# Mutating an antibody Fv against a halobacterial cupin

The target was a Cupin 2 conserved barrel domain protein from Halobacteria, possibly a single domain of the full protein.

Target sequence: MPDVTSLETLEEAPHAEVFEERTPRTVRLQLDADDRVPKHRHPESNVVIHLIDGAVDLTLGEEVFGLEPGDVVRFDGDQDVSPYAVEDSTALVVFAPKTDA

The binder began as this antibody Fv: VH: EVQLVQSGAEVKKPGASVKVSCKASGYTFTRLFMHWVRQAPGQGLEWIGGILPKSGTTKYRQKFQGRVTMTADTSTSTVYMELSSLRSEDTAVYYCARRYDDYEKRILIEGLAVWGQGTLVTVSS VL: DVQVTQSPSSLSASVGDRVTITCRSSQSSDDPNVFIIISWYLHKPGKAPQLLIYEVSSRLSGVPDRFSGSGSGTDFTLTISSLQPEDFATYYCMQSYNGLRTFGQGTKVEIK

Predicted structure:
């Protein structure tokens, strides 16, 4: 049976677990304007972020990338990651475990 | 160069309202949240709230909710803070402030890096 | 509302002294959704506040190396490694959270 979650019913912020199942781990990111998640890393995952609403400046390592609604970004989680909300923002974040190549 | 220039000093009676302006020059007026901070004589810094000029979204400290209104005029790159029902305790220097971003240099500074010169508001009977 | 408690409220020190100012947040650090983000400001009478340190430990360009920020959990520190005559000022920490900002009460640093 699939799990179905409506993002707007979630109560935690800035991070809310979308599913109890963590393979894949799926998180709703919700930041108020002018807030940031401090630099952190996800060394065992590739990360996908889909910006649903707002505007986010995403720091990856030493570079900054502006996201607009509808943008999807994929990156290696083994680097400093820090999203900054230019506006009240909502994004979906999926953690894809790395595989040995 | 980013600069914030505020309106001049005001003297008000208790119960009146005051509206302080903060004009931004340089780039990126509408995209950056503009904060207001005050300092009463002999007191510390106190954050009042802020506004995102692009959307008009405001955030206010609960203490000021119902007495403060912030607005922005994007055509003049100006933010306004209006405080109503003034009391002697509202006598203070009022500052606007914001973060500094420079995308060309990849500089994003979360803290309040750019400040206006301050506006003295005196409430006396 | 989050409370931010700064200590000491004032201190006197000589040029060359190491000065330490602390800042404590009332938020719990046990919640993985709580991020305690601190910035530090210098304020002199008649002038606008100046940002020194943002995001706990990042020094603003142009701020002398003698200023450093550190901390984790709910406790944060501004250190001035060798106090200079121009460092006579009041220092504030500010916490950013949930679209809101809260200043500490301030620490007045007086030169003996």
């Amino acid at each position: 049976m699939p799990d179905v979650t409506s993002l707007e019913t979630l109560e935690e912020a800035p991070h809310a677990e979308v599913f109890e199942e963590r393979t894949p781990r799926t998180v709703r990111l919700q930041l108020d304007a002018d807030d940031r998640v401090p630099k952190h890393r996800h060394p065992e995952s590739n990360v996908v972020i889909h910006l649903i609403d707002g505007a986010v400046d995403l720091t990856l390592g030493e570079e900054v990338f502006g996201l607009e609604p509808g943008d999807v970004v994929r990156f290696d989680g083994d680097q400093d990651v820090s999203p900054y909300a230019v506006e009240d923002s909502t994004a979906l974040v999926v953690f894809a475990p790395k595989t040995d190549a | 160069e980013v600069q914030l220039v505020q309106s001049g000093a005001e003297v008000k009676k208790p119960g009146a309202s005051v509206k302080v302006s903060c004009k931004a020059s340089g780039y990126t007026f509408t995209r950056l949240f503009m904060h207001w901070v005050r300092q009463a004589p002999g007191q510390g810094l106190e954050w009042i709230g802020g506004i995102l000029p692009k959307s008009g979204t405001t955030k206010y400290r609960q203490k000021f909710q119902g007495r403060v209104t912030m607005t922005a005029d994007t055509s003049t790159s100006t933010v306004y803070m209006e405080l109503s029902s003034l009391r002697s305790e509202d006598t203070a220097v009022y500052y606007c402030a914001r973060r500094y971003d420079d995308y060309e240099k990849r500089i994003l500074i979360e803290g309040l890096a750019v400040w206006g010169q301050g506006t003295l508001v005196t409430v006396s009977s | 509302d989050v409370q931010v408690t700064q200590s000491p409220s004032s201190l006197s020190a000589s040029v060359g002294d190491r000065v330490t100012i602390t800042c404590r947040s009332s938020q719990s650090s046990d919640d993985p959704n709580v991020f305690i983000i601190i910035s530090w400001y210098l304020h002199k009478p008649g002038k606008a506040p100046q940002l020194l340190i943002y995001e706990v430990s990042s020094r603003l360009s142009g701020v002398p190396d003698r200023f450093s920020g550190s901390g984790s959990g709910t406790d944060f520190t501004l250190t001035i490694s060798s106090l200079q005559p121009e460092d006579f000022a009041t220092y504030y920490c500010m916490q950013s959270y949930n679209g809101l900002r809260t200043f500490g009460q301030g620490t007045k640093v007086e030169i003996k």

Residues are numbered sequentially along each chain, not by an antibody scheme. Binder residues are marked heavy or light, and all others belong to the target.

The site spanned loops and strands and was largely acidic. One loop carried D32, D34 and D35, followed by a positive R36. Nearby, P14, H15, V37 and P38 offered a less polar surface, while D57, the stretch from E62 to V64, and Y84, V86 and E87 lay toward the heavy chain.

All structures and binding changes came from computation, with nothing measured at the bench. A script made each candidate by mutating the incumbent, the best design up to that point.

## The surface around target P14 and P38

Candidate 1 placed heavy L108S and light I37L on the binder: predicted binding was flat against the incumbent. In CDR-H3, the serine traded leucine's nonpolar contact with target V64 for a hydrogen bond to R36, perhaps an even exchange. In CDR-L1, leucine lay against R36 and P38 as its isomer had. The starting design stayed.

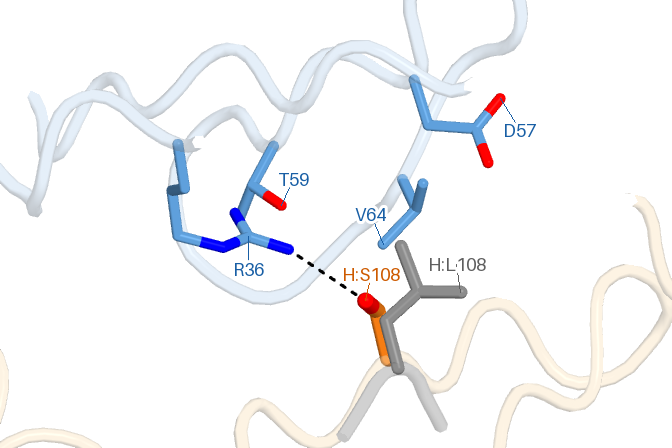
Heavy L108S is shown with the old side chain in gray, the new one in orange, and target R36, D57, T59 and V64 in blue. Throughout, dashed lines are the polar contacts of just the one model drawn; the description keeps to bonds found in a majority of the models.

Following light F35M and light G99S in candidate 2, predicted binding was essentially unaltered, and neither was kept. The CDR-L1 methionine covered the same patch as phenylalanine (target P14, H15, V37 and P38), suggesting that a long nonpolar side chain could stand in for the ring. In CDR-L3, glycine's backbone hydrogen bond to D35 gave way to a bond from serine to the A33 backbone.

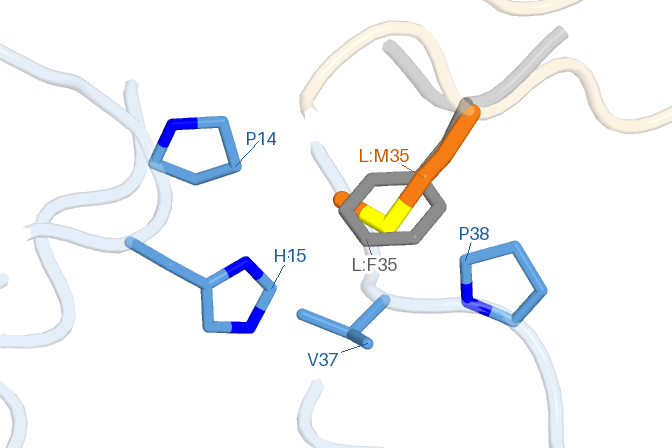
Light F35M is shown with target P14, H15, V37 and P38.

Incorporating heavy F33Y, heavy E110D and light N33M in candidate 3 was predicted to reduce affinity sharply. Light N33 in CDR-L1 had hydrogen-bonded to both the side chain and backbone of target H15, a role methionine fills poorly. Heavy F33 in CDR-H1 had rested on A33 and D34, and heavy E110 in CDR-H3 had only grazed R36. The candidate could not be placed reliably on the target, so the cause remained uncertain.

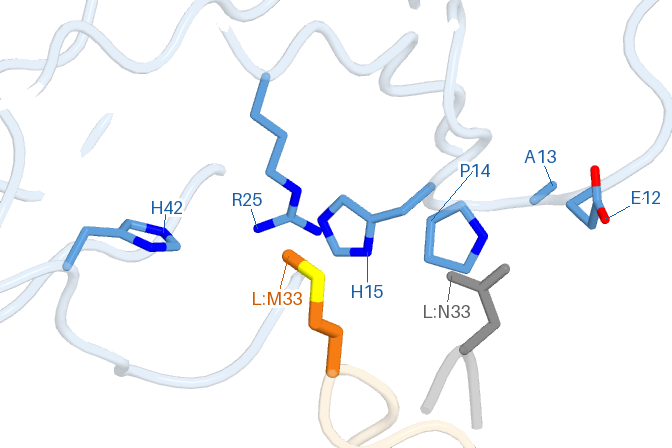
Light N33M is overlaid on the earlier design's pose near target A13, P14 and H15.

## The acidic rim and CDR-H3

Candidate 4 put heavy K54R and light N98K on the binder: predicted binding rose over the incumbent, and both were carried forward. The CDR-H2 arginine preserved the salt bridge to target E87. The CDR-L3 lysine kept a backbone hydrogen bond to D35 and also leaned against that residue, bringing positive charge to an acidic loop. Elsewhere, heavy K59 and heavy R106 gained bonds to the target backbone, while heavy H35 lost its bond to D34. This candidate did not separate the two mutations' effects.

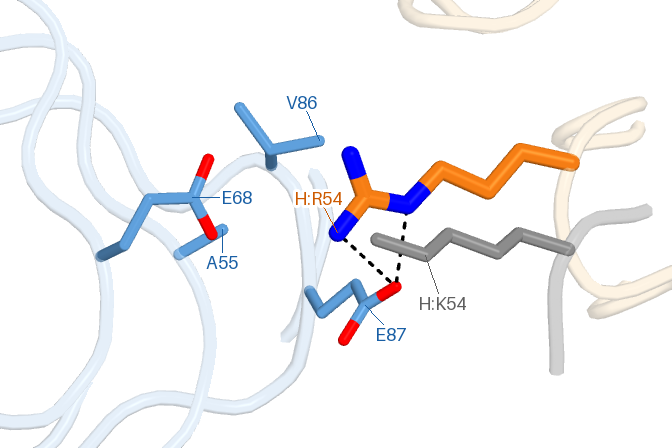
Heavy K54R is shown with target A55, E68, V86 and E87.

Following heavy R31I, heavy R54K and light N33F in candidate 5, predicted binding was greatly reduced, and no dependable bound arrangement emerged. Isoleucine in CDR-H1 could not replace arginine's salt bridges to target D57 and E68, and phenylalanine lacked the amide with which light N33 could bond to A13 and H15. These seemed likelier causes than the return to a lysine that had previously paired with E87.

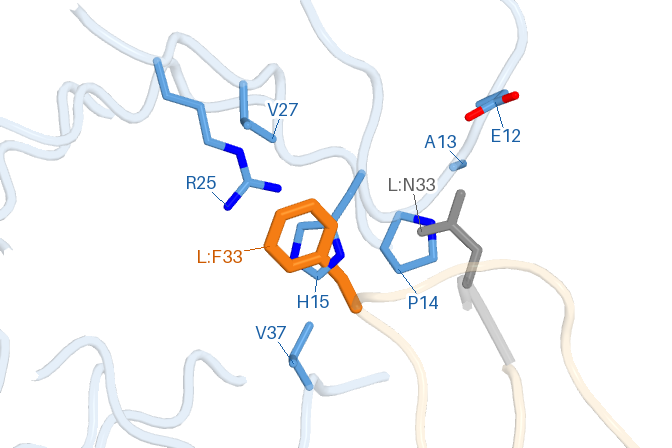
Light N33F is overlaid on the earlier design's pose near target A13, P14, H15 and V37.

Incorporating heavy Y103A, heavy R106W and light I37V in candidate 6 was predicted to weaken affinity severely. In CDR-H3, the tyrosine had hydrogen-bonded to target D57, and the arginine had lain along E63, V64 and F65. Alanine removed the tyrosine's ring and hydroxyl, tryptophan added rigid bulk, and valine shortened the side chain facing R36 and P38. The modelled complex was too uncertain to show which mattered.

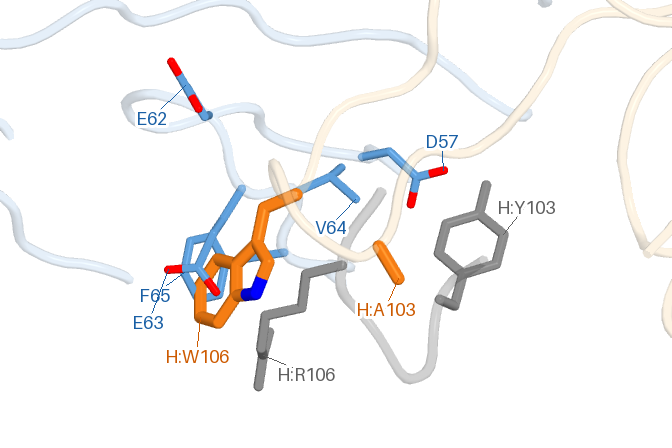
Heavy R106W and heavy Y103A are overlaid on the earlier design's pose near target D57, E63, V64 and F65.

Candidate 7 introduced heavy R31W, heavy L108K and light K98N: predicted binding fell below the incumbent. Tryptophan gave up the salt bridges to target D57 and E68 and found no lasting contact, while asparagine retained only the backbone bond to D35. The new CDR-H3 lysine formed its own salt bridge to D57, but this apparently did not cover the losses.

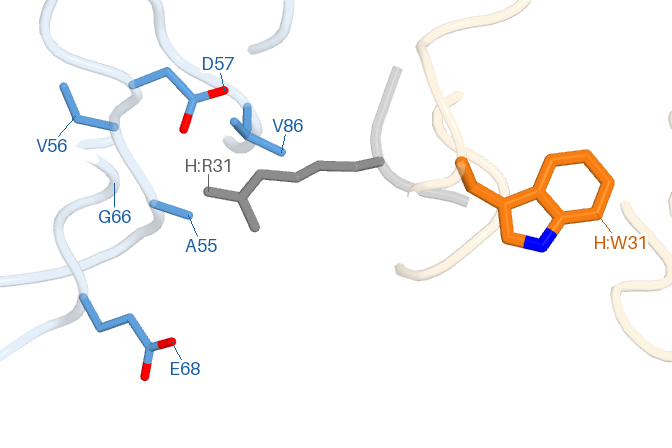
Heavy R31W is shown with target D57, E68 and V86.

Following heavy R106G alone in candidate 8, predicted binding was enhanced, and this became the incumbent. Glycine only brushed target E62, E63 and V64, giving up arginine's packing and its backbone bond to V64. Elsewhere in CDR-H3, heavy R99 gained a salt bridge to D34, and heavy L108 moved from V64 to Y84. Glycine's backbone freedom may have let the whole loop settle better, outweighing the local contacts lost.

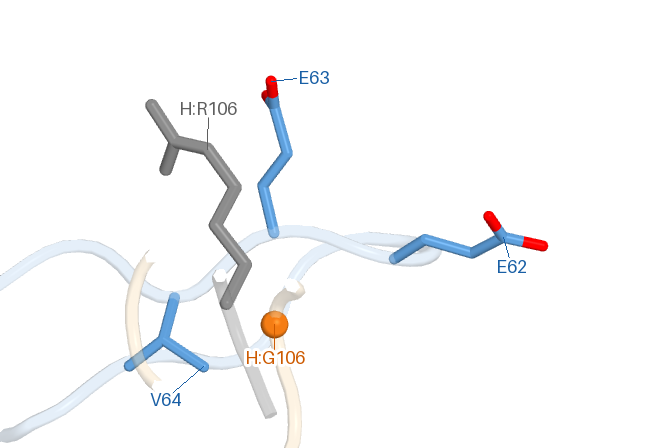
Heavy R106G is shown near target E62, E63 and V64, with the old binder overlaid on the new pose.

## Around the target loop from D32 to D35

Incorporating heavy F33V, heavy G106H and light F35V in candidate 9 was predicted to reduce affinity. Both valines reached less surface than the rings they replaced: heavy V33 touched target D34 but lost A33, and light V35 kept only P38 from its former patch. Histidine restored contact with E63 and V64, but the combination still lost ground, plausibly in part through reduced nonpolar coverage.

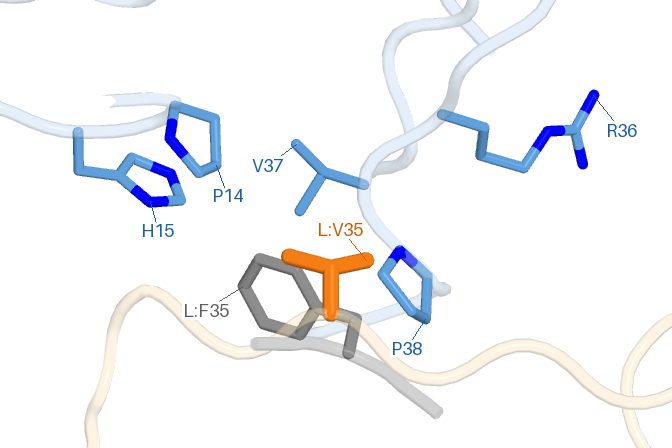
Light F35V is shown with target P14, H15, V37 and P38.

Candidate 10 put heavy S55I, heavy E110S and light G99P on the binder: predicted binding was down against the incumbent. In CDR-H2, isoleucine replaced a hydrogen bond to target E87 with nonpolar contact, generally a poor trade beside a carboxylate. Proline reached D32, where glycine had only skimmed A33 to D35, but may have constrained CDR-L3. Heavy position 110 stayed at the edge of R36.

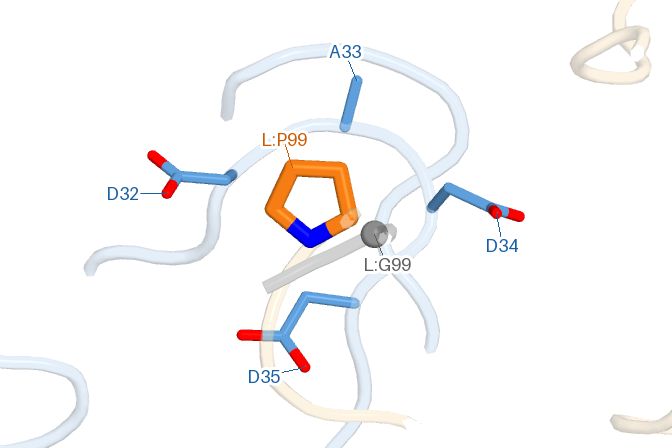
Light G99P is shown with target D32, A33, D34 and D35.

Following light G99A alone in candidate 11, predicted binding was reduced. Like glycine, alanine made little contact with target A33, D34 and D35, but heavy K59 lost its hold on A33 and light N33 lost its bond to the A13 backbone. The effect seemed indirect. Size alone was an incomplete explanation, since serine had been tolerated here in candidate 2, on a different background.

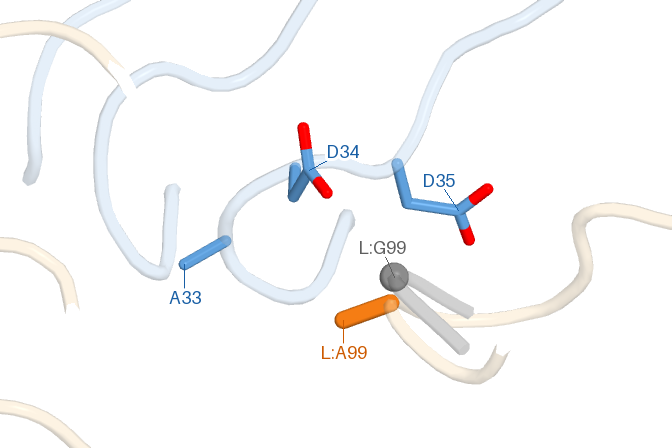
Light G99A is shown with target A33, D34 and D35.

Incorporating heavy K105R, light I37F and light K98N in candidate 12 was predicted to lower affinity sharply. The CDR-H3 arginine was as marginal to target E62 as lysine had been, phenylalanine still met R36 and P38, and asparagine kept the backbone bond to D35. Light G99 even gained a bond to D35. The contacts did not explain the drop.

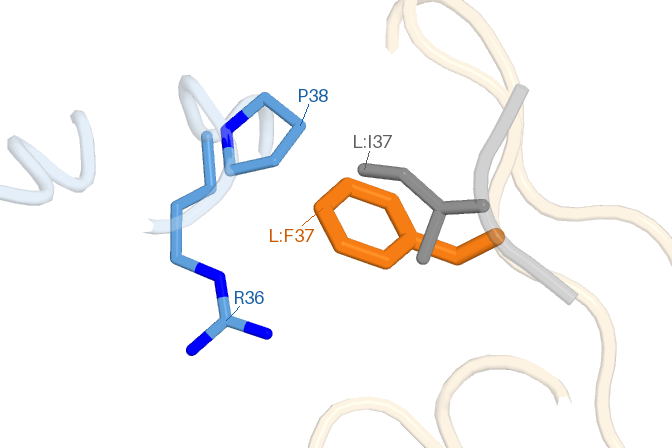
Light I37F is shown with target R36 and P38.

Candidate 13 carried only light K98N: predicted binding was down against the incumbent. The backbone bond to target D35 survived, but heavy R99 lost its salt bridge to D34, heavy K59 its bond to A33, and heavy L32 its contact with Y84, despite some gains elsewhere. This reversion isolated a benefit of the lysine, possibly a longer-range attraction to the acidic loop.

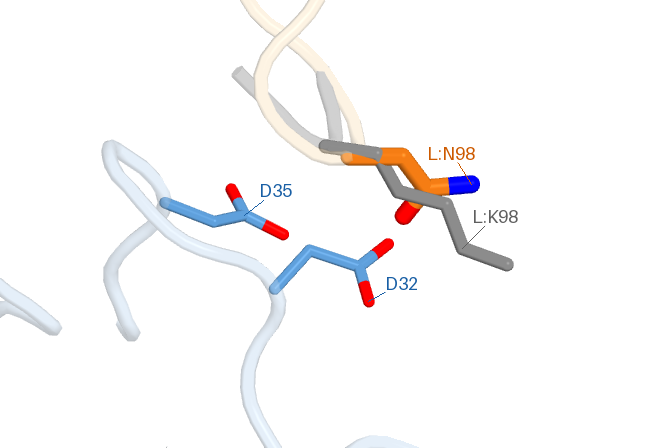
Light K98N is shown with target D32 and D35.

## Target R36, its neighbours and CDR-H3

Following heavy R99Y and light F35Y in candidate 14, predicted binding was greatly reduced. The CDR-H3 tyrosine stayed against target Y84 and removed a positive charge near R36, but forfeited the salt bridge to D34. Heavy Y103 also came away from D57. Light Y35 kept its patch and added a hydrogen bond to H15, so the heavy mutation looked more suspect, although it was not tested alone.

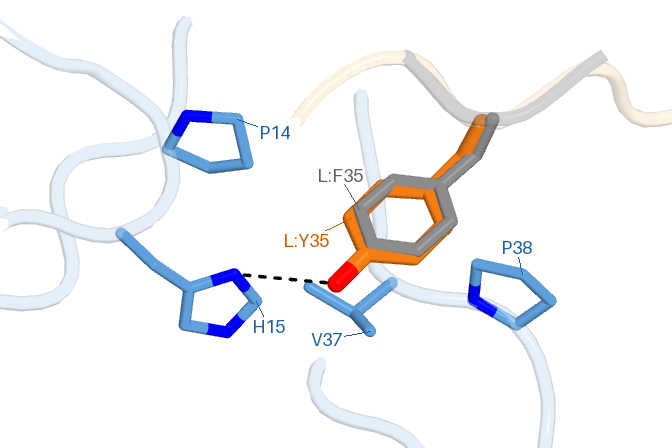
Light F35Y is shown with target P14, H15, V37 and P38.

Incorporating light I37F alone in candidate 15 was predicted to leave affinity about the same, and the incumbent stayed. The ring met target R36 and P38 as isoleucine had. Heavy L108 gained a backbone bond to R36, while light K98 lost its own to D35. Phenylalanine by itself therefore did not account for candidate 12.

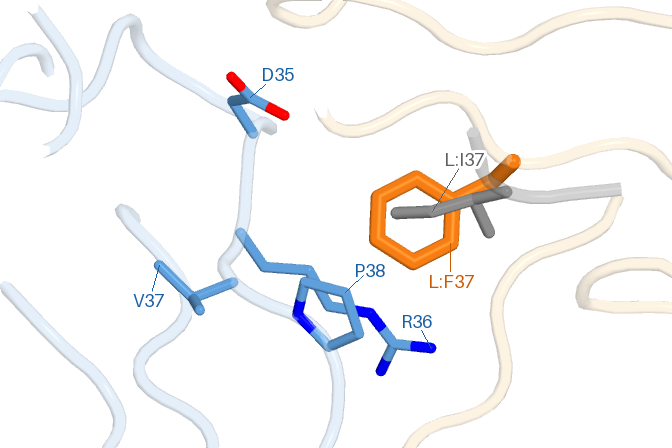
Light I37F is shown with target D35, R36, V37 and P38.

Candidate 16 combined heavy R99Q, light I37F and light L60E: predicted binding rose over the incumbent, and all three were carried forward. Glutamine gave up contact with target Y84 but hydrogen-bonded to D34 without holding a positive charge beside R36. It may thus have eased repulsion while keeping the link that tyrosine had lost. Light F37 again lay against R36 and P38, and light position 60 in CDR-L2 made no lasting contact before or after. No single mutation could be credited.

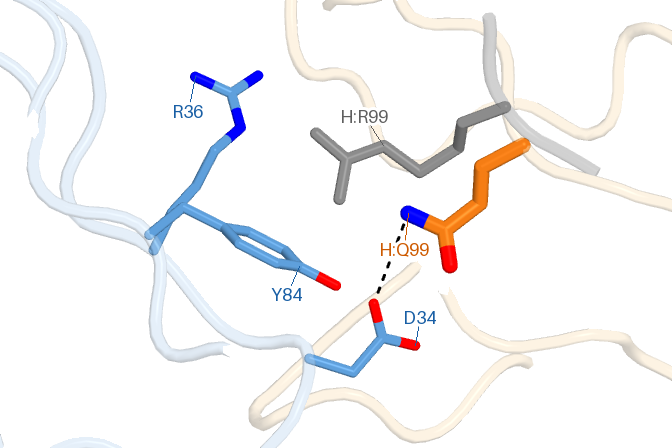
Heavy R99Q is shown with target D34, R36 and Y84.

Following heavy G106Q in candidate 17, predicted binding was reduced. In the incumbent, the glycine backbone had hydrogen-bonded to the backbone of target E62. Glutamine lost this bond and scarcely reached V64, and heavy Y103 lost its contact with V64. This again suggested that CDR-H3 sat better without a side chain here.

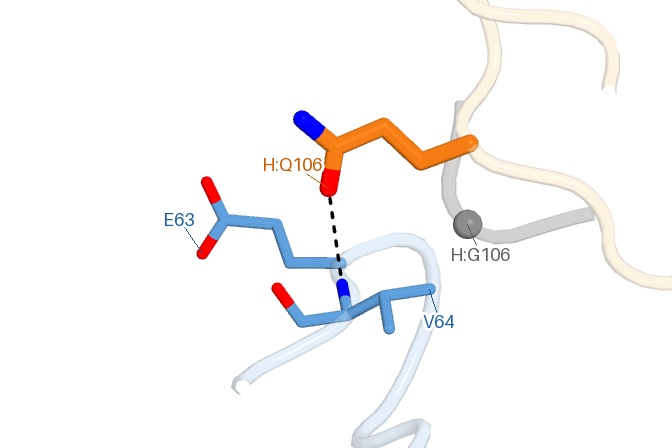
Heavy G106Q is shown near target E63 and V64, with the old binder overlaid on the new pose.

## The whole interface

Candidate 16 was the best design overall, carrying heavy K54R, R99Q and R106G with light I37F, L60E and N98K. Its predicted binding was far better than that of the starting design, and confidence in its modelled interface was moderate.

Final sequence: VH: EVQLVQSGAEVKKPGASVKVSCKASGYTFTRLFMHWVRQAPGQGLEWIGGILPRSGTTKYRQKFQGRVTMTADTSTSTVYMELSSLRSEDTAVYYCARQYDDYEKGILIEGLAVWGQGTLVTVSS VL: DVQVTQSPSSLSASVGDRVTITCRSSQSSDDPNVFIFISWYLHKPGKAPQLLIYEVSSRESGVPDRFSGSGSGTDFTLTISSLQPEDFATYYCMQSYKGLRTFGQGTKVEIK

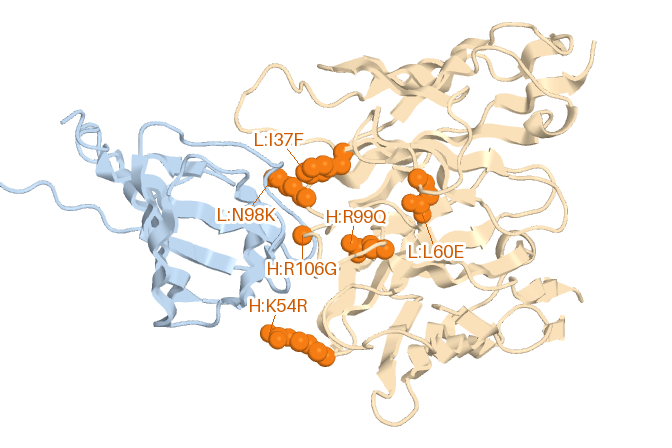
The final complex is shown with the target in pale blue, the binder in pale orange, and side chains that differ from the start as orange spheres.

On the light chain, the predictions favored sizeable nonpolar side chains: light F35 over target P14, H15, V37 and P38, and isoleucine, leucine or phenylalanine at light position 37 against R36 and P38. Light N33 supplied an amide for hydrogen bonds around H15. Near the acidic loop, light R101 paired with D34, and single mutations supported lysine over asparagine at light 98 and glycine over alanine at light 99.

On the heavy chain, the favored design met target acids with hydrogen-bond donors: heavy R31 and heavy Y103 at D57, heavy S55 and heavy T57 at E87, and neutral heavy Q99 at D34. Heavy F33 covered A33 and D34, while heavy E110 joined light E55 in pairing with R36. Glycine at heavy 106 had the clearest support, outperforming both arginine and glutamine in single mutations.

With less certainty, because the mutations came in groups, the predictions argued against replacing polar contacts with hydrophobic ones, shrinking heavy F33 and light F35 to valine, or putting tyrosine at heavy 99. Overall, they favored a binder that covered the nonpolar patch, offered donors and positive charge to the acids without crowding target R36 with like charge, and kept a glycine in CDR-H3 beside target E62.